A minibinder against an RNA-binding protein from Rhodobacterales

The starting design is a 65-residue helical minibinder that lays its first and fourth helices against an RNA-binding protein from Rhodobacterales, or possibly one domain of it.

Target: MTDAKLPLIHKAPVEGLMVHVARTGLAIGDSAWLDRLGDGRIGVFARLRQPIFGLIPRQKAGLVGHLGPMAEEIVAPSLAHGDALRVRIIDLVPEHLSNGFPPEVYISVWGDPRHLQPILQAAGLADPSEGAQPGRFSTLKPAYGS

Starting design: MSRKRRLLGYFAGFFHRLLNEEGADIFYYIVDNMSDEEYERFENMSLAEALREFKRKFDEVLEEQ

Computed backbone of the complex, before any changes:
């Protein structure tokens, strides 16, 4: 039943970081997930290391930060439909490697690209078929100056 | 410049489905030559408007070839 997921966002920063990245135990390849926050923004959650007594690490679901406005627009249709998204940590700049700049966390988001069709239509990008050959909007070249 | 490259991460999924290899080079050219003011305009658009504007720029580059 489930089709293969395709990239919806190849790389996006997690904004408003709520964590000390170096202490989270996050690594490239780790899973994350998205959910709405009380203020309406889309939060990025992951399993985060929490020191217990300092000797036995344990992981707990925690808020890493939130999506920026454009990333939110891309994923919101999928969230509204309750569709599964695959979210992965794809890059990290922890505090000790940031050279005095803020730390960074980046994600990719994979899902069902059919939820992007309304955005494509609103943008005036012709893609009437989702067959084996997706639309080539460069077929409009003659309209611009031969 | 590095901030403007975030558009690559957002738009690549849309353009991957719509562009060939030559189109990808044009896409990168547009992003790398975008002014700070132009980037700010993109940040204040809706996604649909941003995609439409980006396609317009794409077509302009093709015309110049």

Helix 1 runs past target residues I9 to P13 and sets its F14 among the target's I74, L116, I119 and L120. Helix 4 covers a neighbouring, mostly nonpolar surface that includes target A122, A123 and L125. Every structure and outcome here is computed, and none rests on a binding measurement. Each variant is built on the best design so far, the template, and compared with it; all substitutions are in the binder.

1. Y10Q/A12L/S46D. In helix 1, Y10 packs against target I9, A12, M70, A71 and I74, and the binder's A12 against target H10; the loop residue S46 grazes target E73. Predicted binding is reduced, and no reliable pose emerges. A polar glutamine on a greasy patch, a crowded position 12 or an aspartate beside a glutamate could each be responsible.

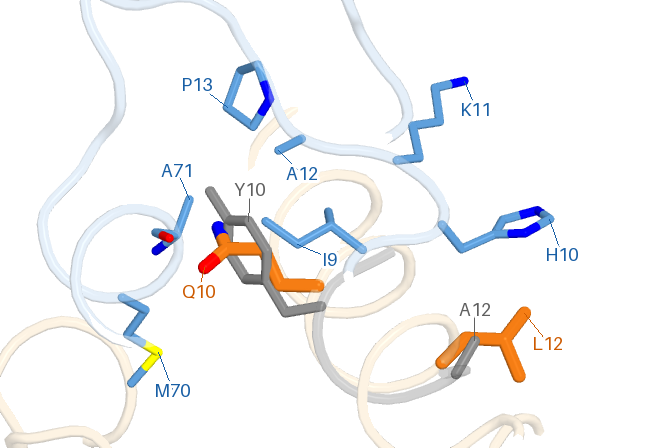
Y10Q and A12L near target H10, M70 and A71, with old side chains in gray, new ones in orange and target residues in blue. Each close-up shows one of several predicted models, with close polar atoms joined by dashes; the description keeps to bonds found in a majority of the models.

2. Y10V/L18A. Y10 covers the patch around target M70, and L18, late in helix 1, rests on target L125. The variant comes out behind in the prediction and cannot be placed with confidence. Both side chains shrink, so lost hydrophobic contact is a plausible cause.

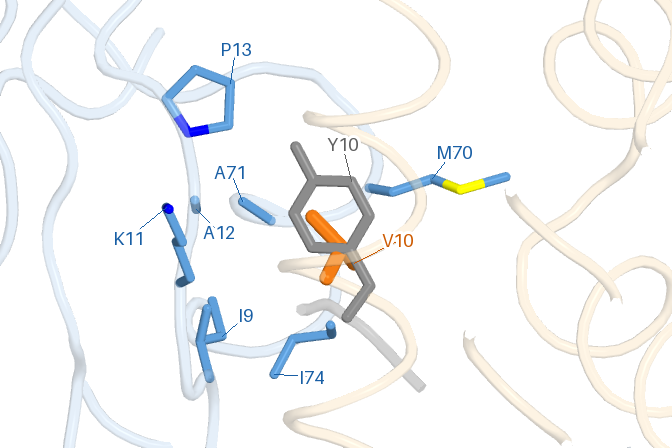
Y10V with target I9, M70, A71 and I74.

3. R17H/D59N. R17 in helix 1 only brushes target P113, Q117, P134 and G135, while D59 in helix 4 has no lasting contact. The modelled interaction gets weaker, and the pose becomes uncertain. Such light contacts do not explain the loss.

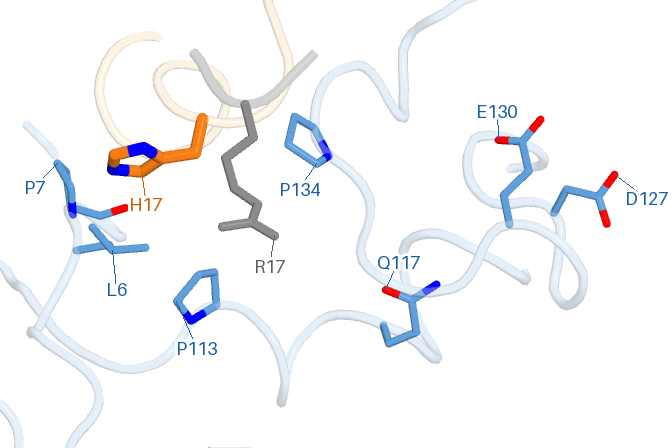
R17H with target P113, Q117 and P134.

4. L47V/R52N. Both lie in helix 4. L47 packs on target M70, E73, I74 and I119, with a backbone hydrogen bond to E73; R52 lies on target A123 and bonds to the A122 backbone. Predicted binding is improved, and this becomes the template. The pose shifts: V47 gives up only M70, N52 keeps A123 without the bond, Y10 gains target P13 and L18 leaves target L125. Shorter side chains may let the helix seat better.

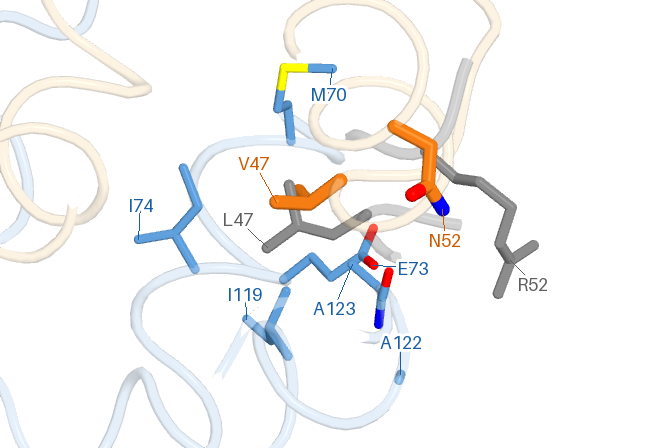
L47V and R52N with target E73, I74, I119 and A123.

5. R6I/G9M. In helix 1, R6 lies on target P13, and G9 makes a backbone-to-backbone hydrogen bond with target H10. The variant is predicted to bind far more weakly and has no dependable pose. Methionine may be hard to accommodate where the backbones come so close, although the substitutions are not separated here.

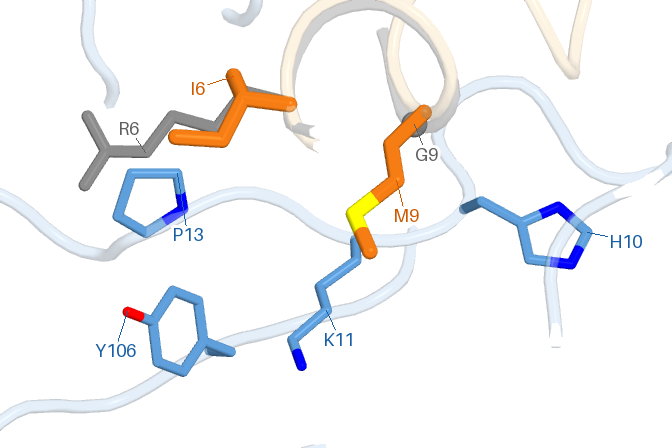
G9M and R6I with target H10, K11 and P13.

6. R6I/Y10L. R6 touches target P13, and Y10 now sits on target A12, P13, M70 and A71. The modelled interaction gets stronger, and both substitutions are carried forward. I6 adds target K11, while L10 exchanges P13 for target I9. Leucine may offer a nonpolar reach that glutamine and valine lack. Since I6 is tolerated here, G9M looks the likelier problem in variant 5.

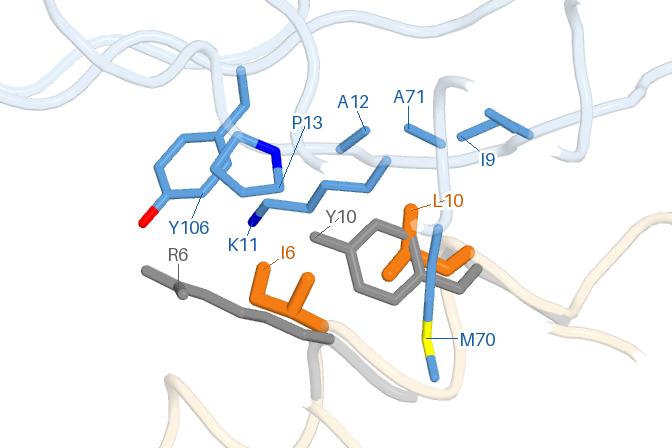
Y10L and R6I with target I9, K11, P13 and M70.

7. L51K/N52E. These helix 4 neighbours both pack on target A123, and N52 now bonds to its backbone too. Predicted binding is sharply reduced, with no convincing placement. Charges probably pay a high desolvation cost against this small nonpolar residue. The starting design had arginine at 52, so the lysine at 51 or the negative sign at 52 may matter most.

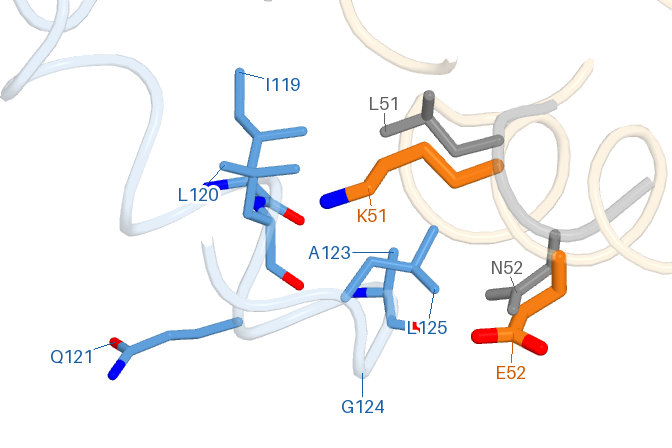
L51K and N52E, laid onto the earlier design's pose, with target L120, A123 and L125.

8. I6W/Q65G. I6 lies across target K11 and P13; the terminal Q65 makes no steady contact. This variant falls far behind in the prediction. W6 holds only P13, L10 slips from target A12 toward I74, and G65 stays unengaged. The bulky indole probably disturbs the seating of helix 1.

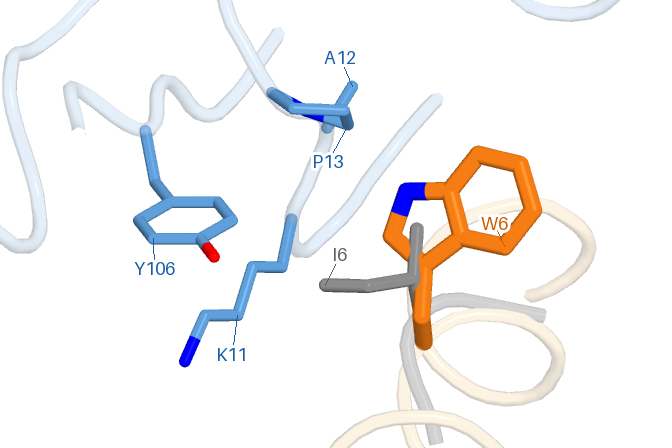
I6W with target K11 and P13.

9. G9L/F14W. G9 bonds through its backbone to target H10 and K11, and F14 fills the pocket of target I74, L116, I119 and L120. The modelled interaction gets much weaker, and no pose is trustworthy. Leucine may clash as methionine seemed to, or tryptophan may overfill the pocket.

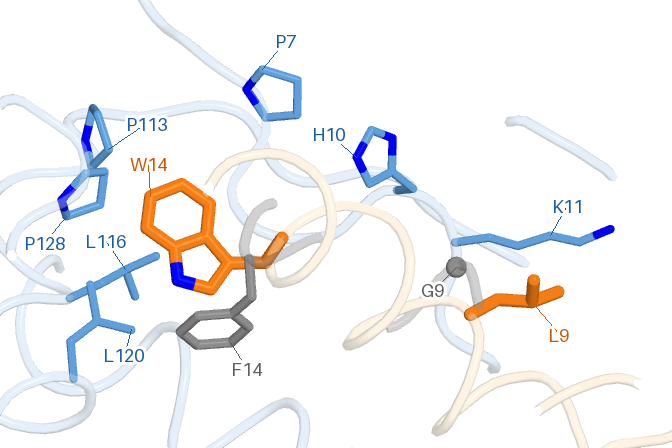
F14W and G9L with target H10, K11, L116 and L120.

10. N20D/F58Y. N20, in the loop after helix 1, skims target T139 and L140, and F58 in helix 4 packs on target T139. The variant is predicted to bind more tightly and takes over as template. Y58 moves onto target F137, D20 lightly touches target G135, and G13 gains a backbone bond to target L8. The aromatic pairing and the new bond could both contribute.

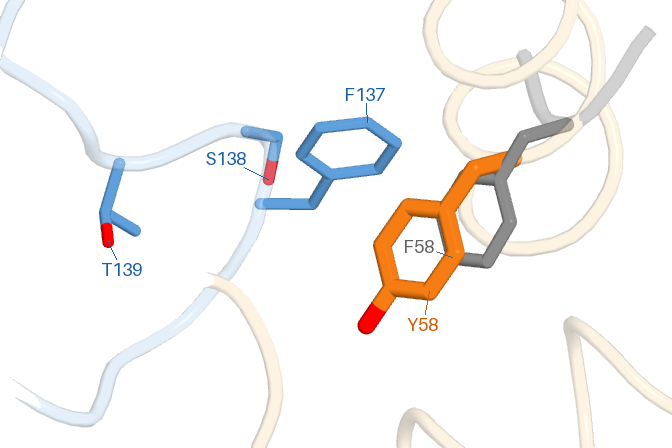
F58Y with target F137, S138 and T139.

11. S2N/G9D. S2, at the N-terminus, has no stable contact, and G9 offers only its backbone bond to target H10. The pair comes out ahead in the prediction and is kept. N2 remains free, while D9 retains the bond and packs on target H10 and K11. I6 trades target Y106 for K11, and L10 loses target I9 and M70. A short acidic side chain plausibly suits the histidine and lysine, where methionine and leucine would add only nonpolar bulk.

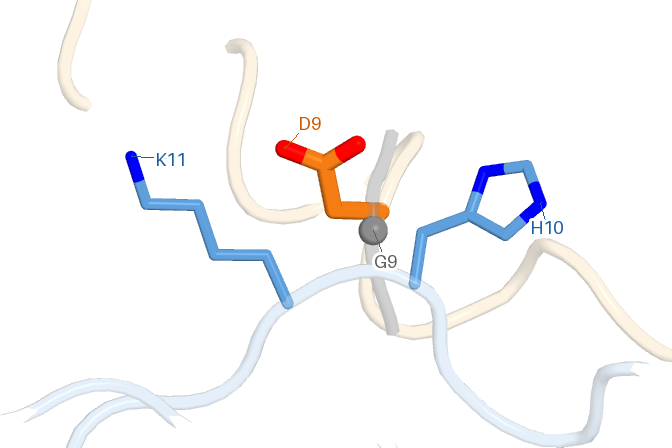
G9D with target H10 and K11.

12. D9G/F42I. D9 leans on target H10 and K11, and F42 in helix 3 just reaches target M70. Predicted binding is reduced. I42 is equally peripheral. G9 bonds to both target backbones and L10 regains target I9 and M70, but the packing of D9 and I6 on K11 disappears, as do hydrogen bonds from L18 to target F137 and Y58 to target S138. Removing the aspartate is the more likely cause.

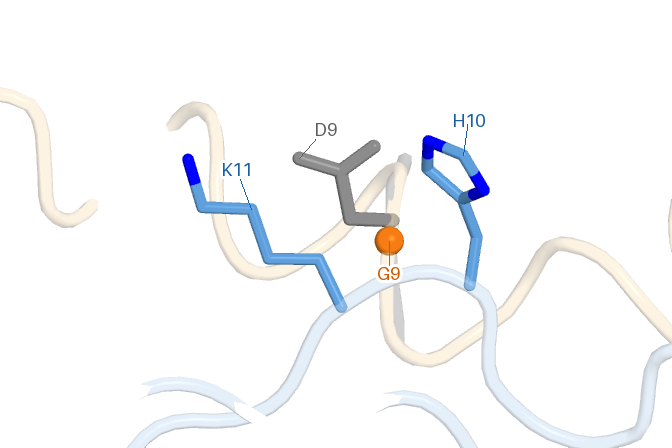
D9G with target H10 and K11.

13. A12L/S46V. The binder's A12 sits against target H10, and S46, just before helix 4, grazes target M70 and E73. The variant is predicted to bind much more weakly, and its position is unresolved. A12L also featured in variant 1, which suggests little room beside H10, though valine at 46 may share the blame.

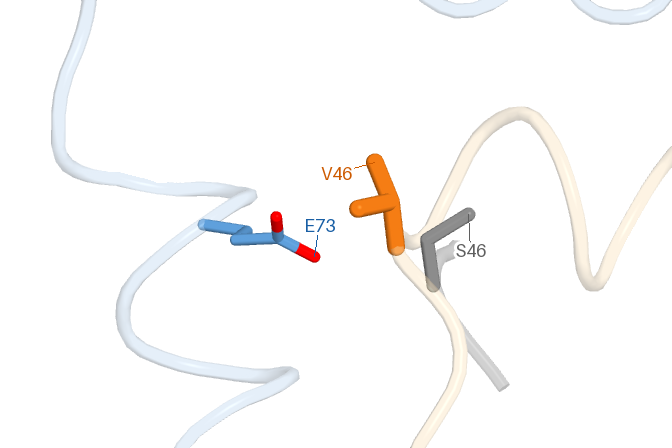
S46V with target E73.

14. D9G/A12R. The binder's D9 and A12 both pack on target H10, and D9 also on K11. The modelled interaction gets weaker. R12 still touches H10, G9 keeps backbone bonds, and L10 shifts toward target I9, M70 and I74. However, I6 loses K11 and G13 its bond to target L8. Swapping negative for positive charge near a lysine may loosen this stretch.

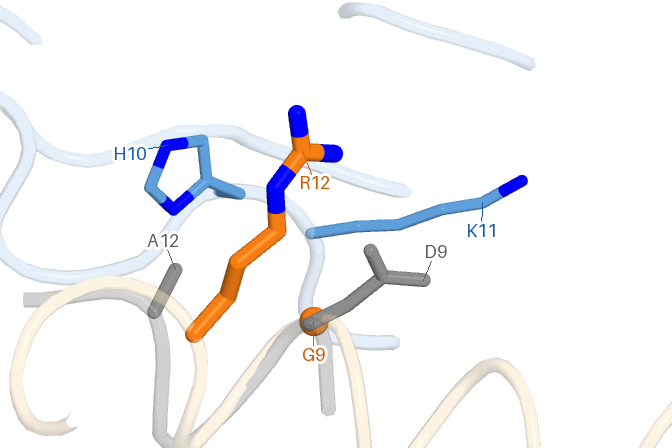
D9G and A12R with target H10 and K11.

15. A12R/H16E/F27M. In helix 1, A12 touches target H10 and H16 touches target P7; F27 in helix 2 makes no regular contact. The combination comes out behind in the prediction. E16 bonds to H10, M27 reaches target F137 and R17 forms a salt bridge with target D127. R12 stays on H10, but D9 no longer packs there, and I6 and G13 again lose their contacts with target K11 and L8. Arginine may be displacing its neighbours.

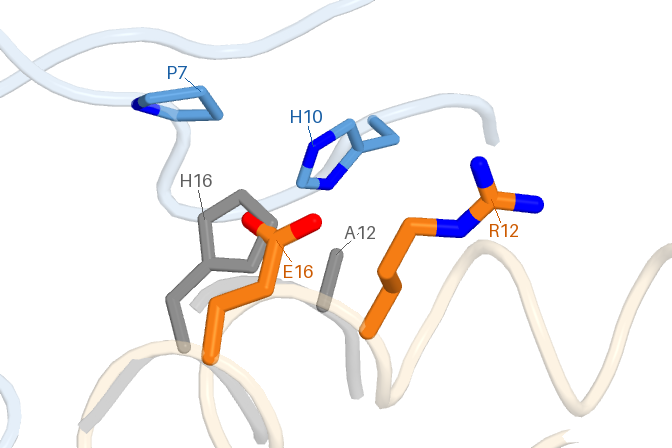
H16E and A12R with target P7 and H10.

16. L19I/F42I/A50S. The loop residue L19 packs on target F137 and bonds through its backbone to target R136; F42 and, in helix 4, A50 are at the fringe of target M70. Predicted binding is essentially unchanged, so the template stays. I19 keeps F137 without the bond, and I42 and S50 remain marginal. F11 gains target I74 while L51 loses target A123, and these small changes may cancel.

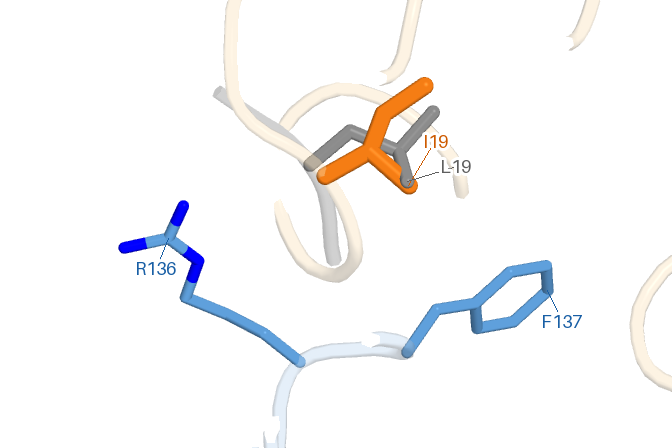
L19I with target R136 and F137.

17. H16E/L18V/F27M. H16 rests on target P7 and F27 is unengaged, while L18 packs on target L120 and F137 and bonds to the F137 backbone. Predicted binding is improved, and all three enter the template. V18 drops L120 but keeps both F137 interactions, M27 joins it there, and E16 only skims target P7 and H10. Y58 loses its bond to target S138, and L62 leaves target T139. Added packing around F137 may outweigh these losses. The contrast with variant 15 could reflect keeping A12, gaining V18, or both.

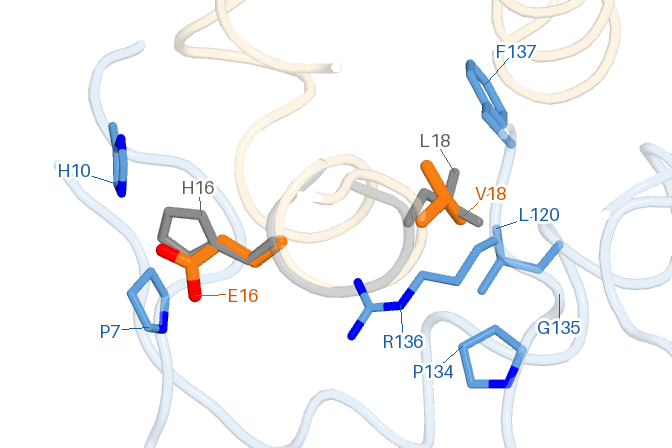
L18V and H16E with target P7, H10, L120 and F137.

18. D9G/A12R. On this template too, D9 packs on target H10 and K11, and the binder's A12 on H10. The variant is predicted to bind more weakly. G9 makes backbone bonds and R12 touches H10, but I6 leaves K11. V18 regains target L120, while the backbone bonds from G13 to target L8 and V18 to target F137 break. The disturbance seems to run along helix 1.

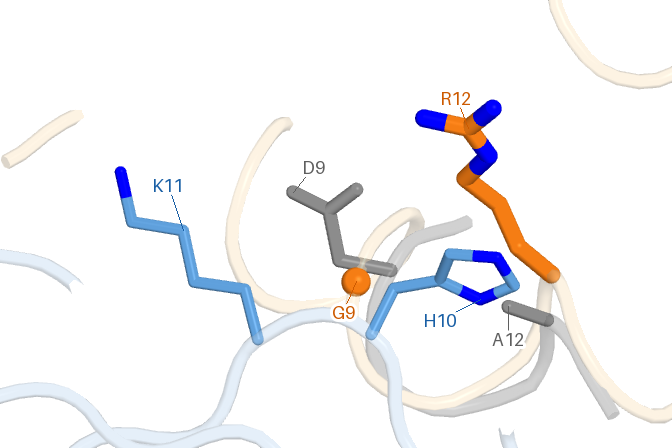
D9G and A12R with target H10 and K11.

The best design is variant 17, which carries S2N/R6I/G9D/Y10L/H16E/L18V/N20D/F27M/L47V/R52N/F58Y. It has a confidently modelled interface and is predicted to bind far more tightly than the starting design.

Final design: MNRKRILLDLFAGFFERVLDEEGADIMYYIVDNMSDEEYERFENMSVAEALNEFKRKYDEVLEEQ

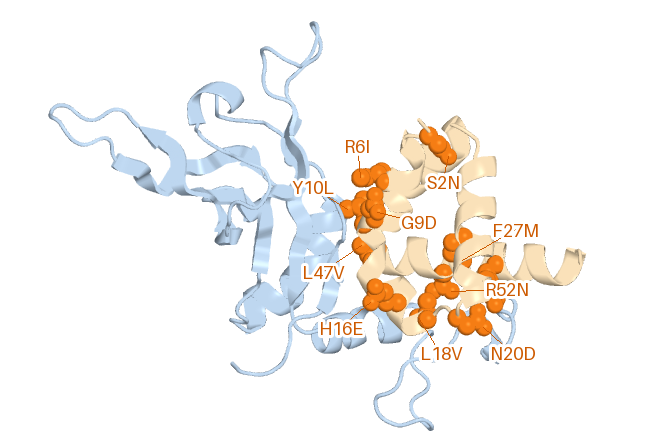
The final complex, with the target in pale blue, the binder in pale orange and side chains that differ from the start as orange spheres.

The predictions favor a binder that follows the target's L8 to P13 stretch closely, with backbone bonds from positions 9 and 13. Along it they favor isoleucine at 6, aspartate at 9 beside target H10 and K11, leucine at 10 and alanine at 12. The hydrophobic centre is carried by F14 in the target's I74/L116/I119/L120 pocket, with F11 and V47 on target M70. Binder A48, L51 and a neutral N52 cover target A123, and V18, L19, M27, F54, K55 and Y58 gather around target F137.

Because the substitutions came in groups, the warnings are inferences. The predictions argue against tryptophan at 6 or 14, large nonpolar side chains or a return to glycine at 9, glutamine or valine at 10, leucine or arginine at 12, and the lysine and glutamate pair at 51 and 52.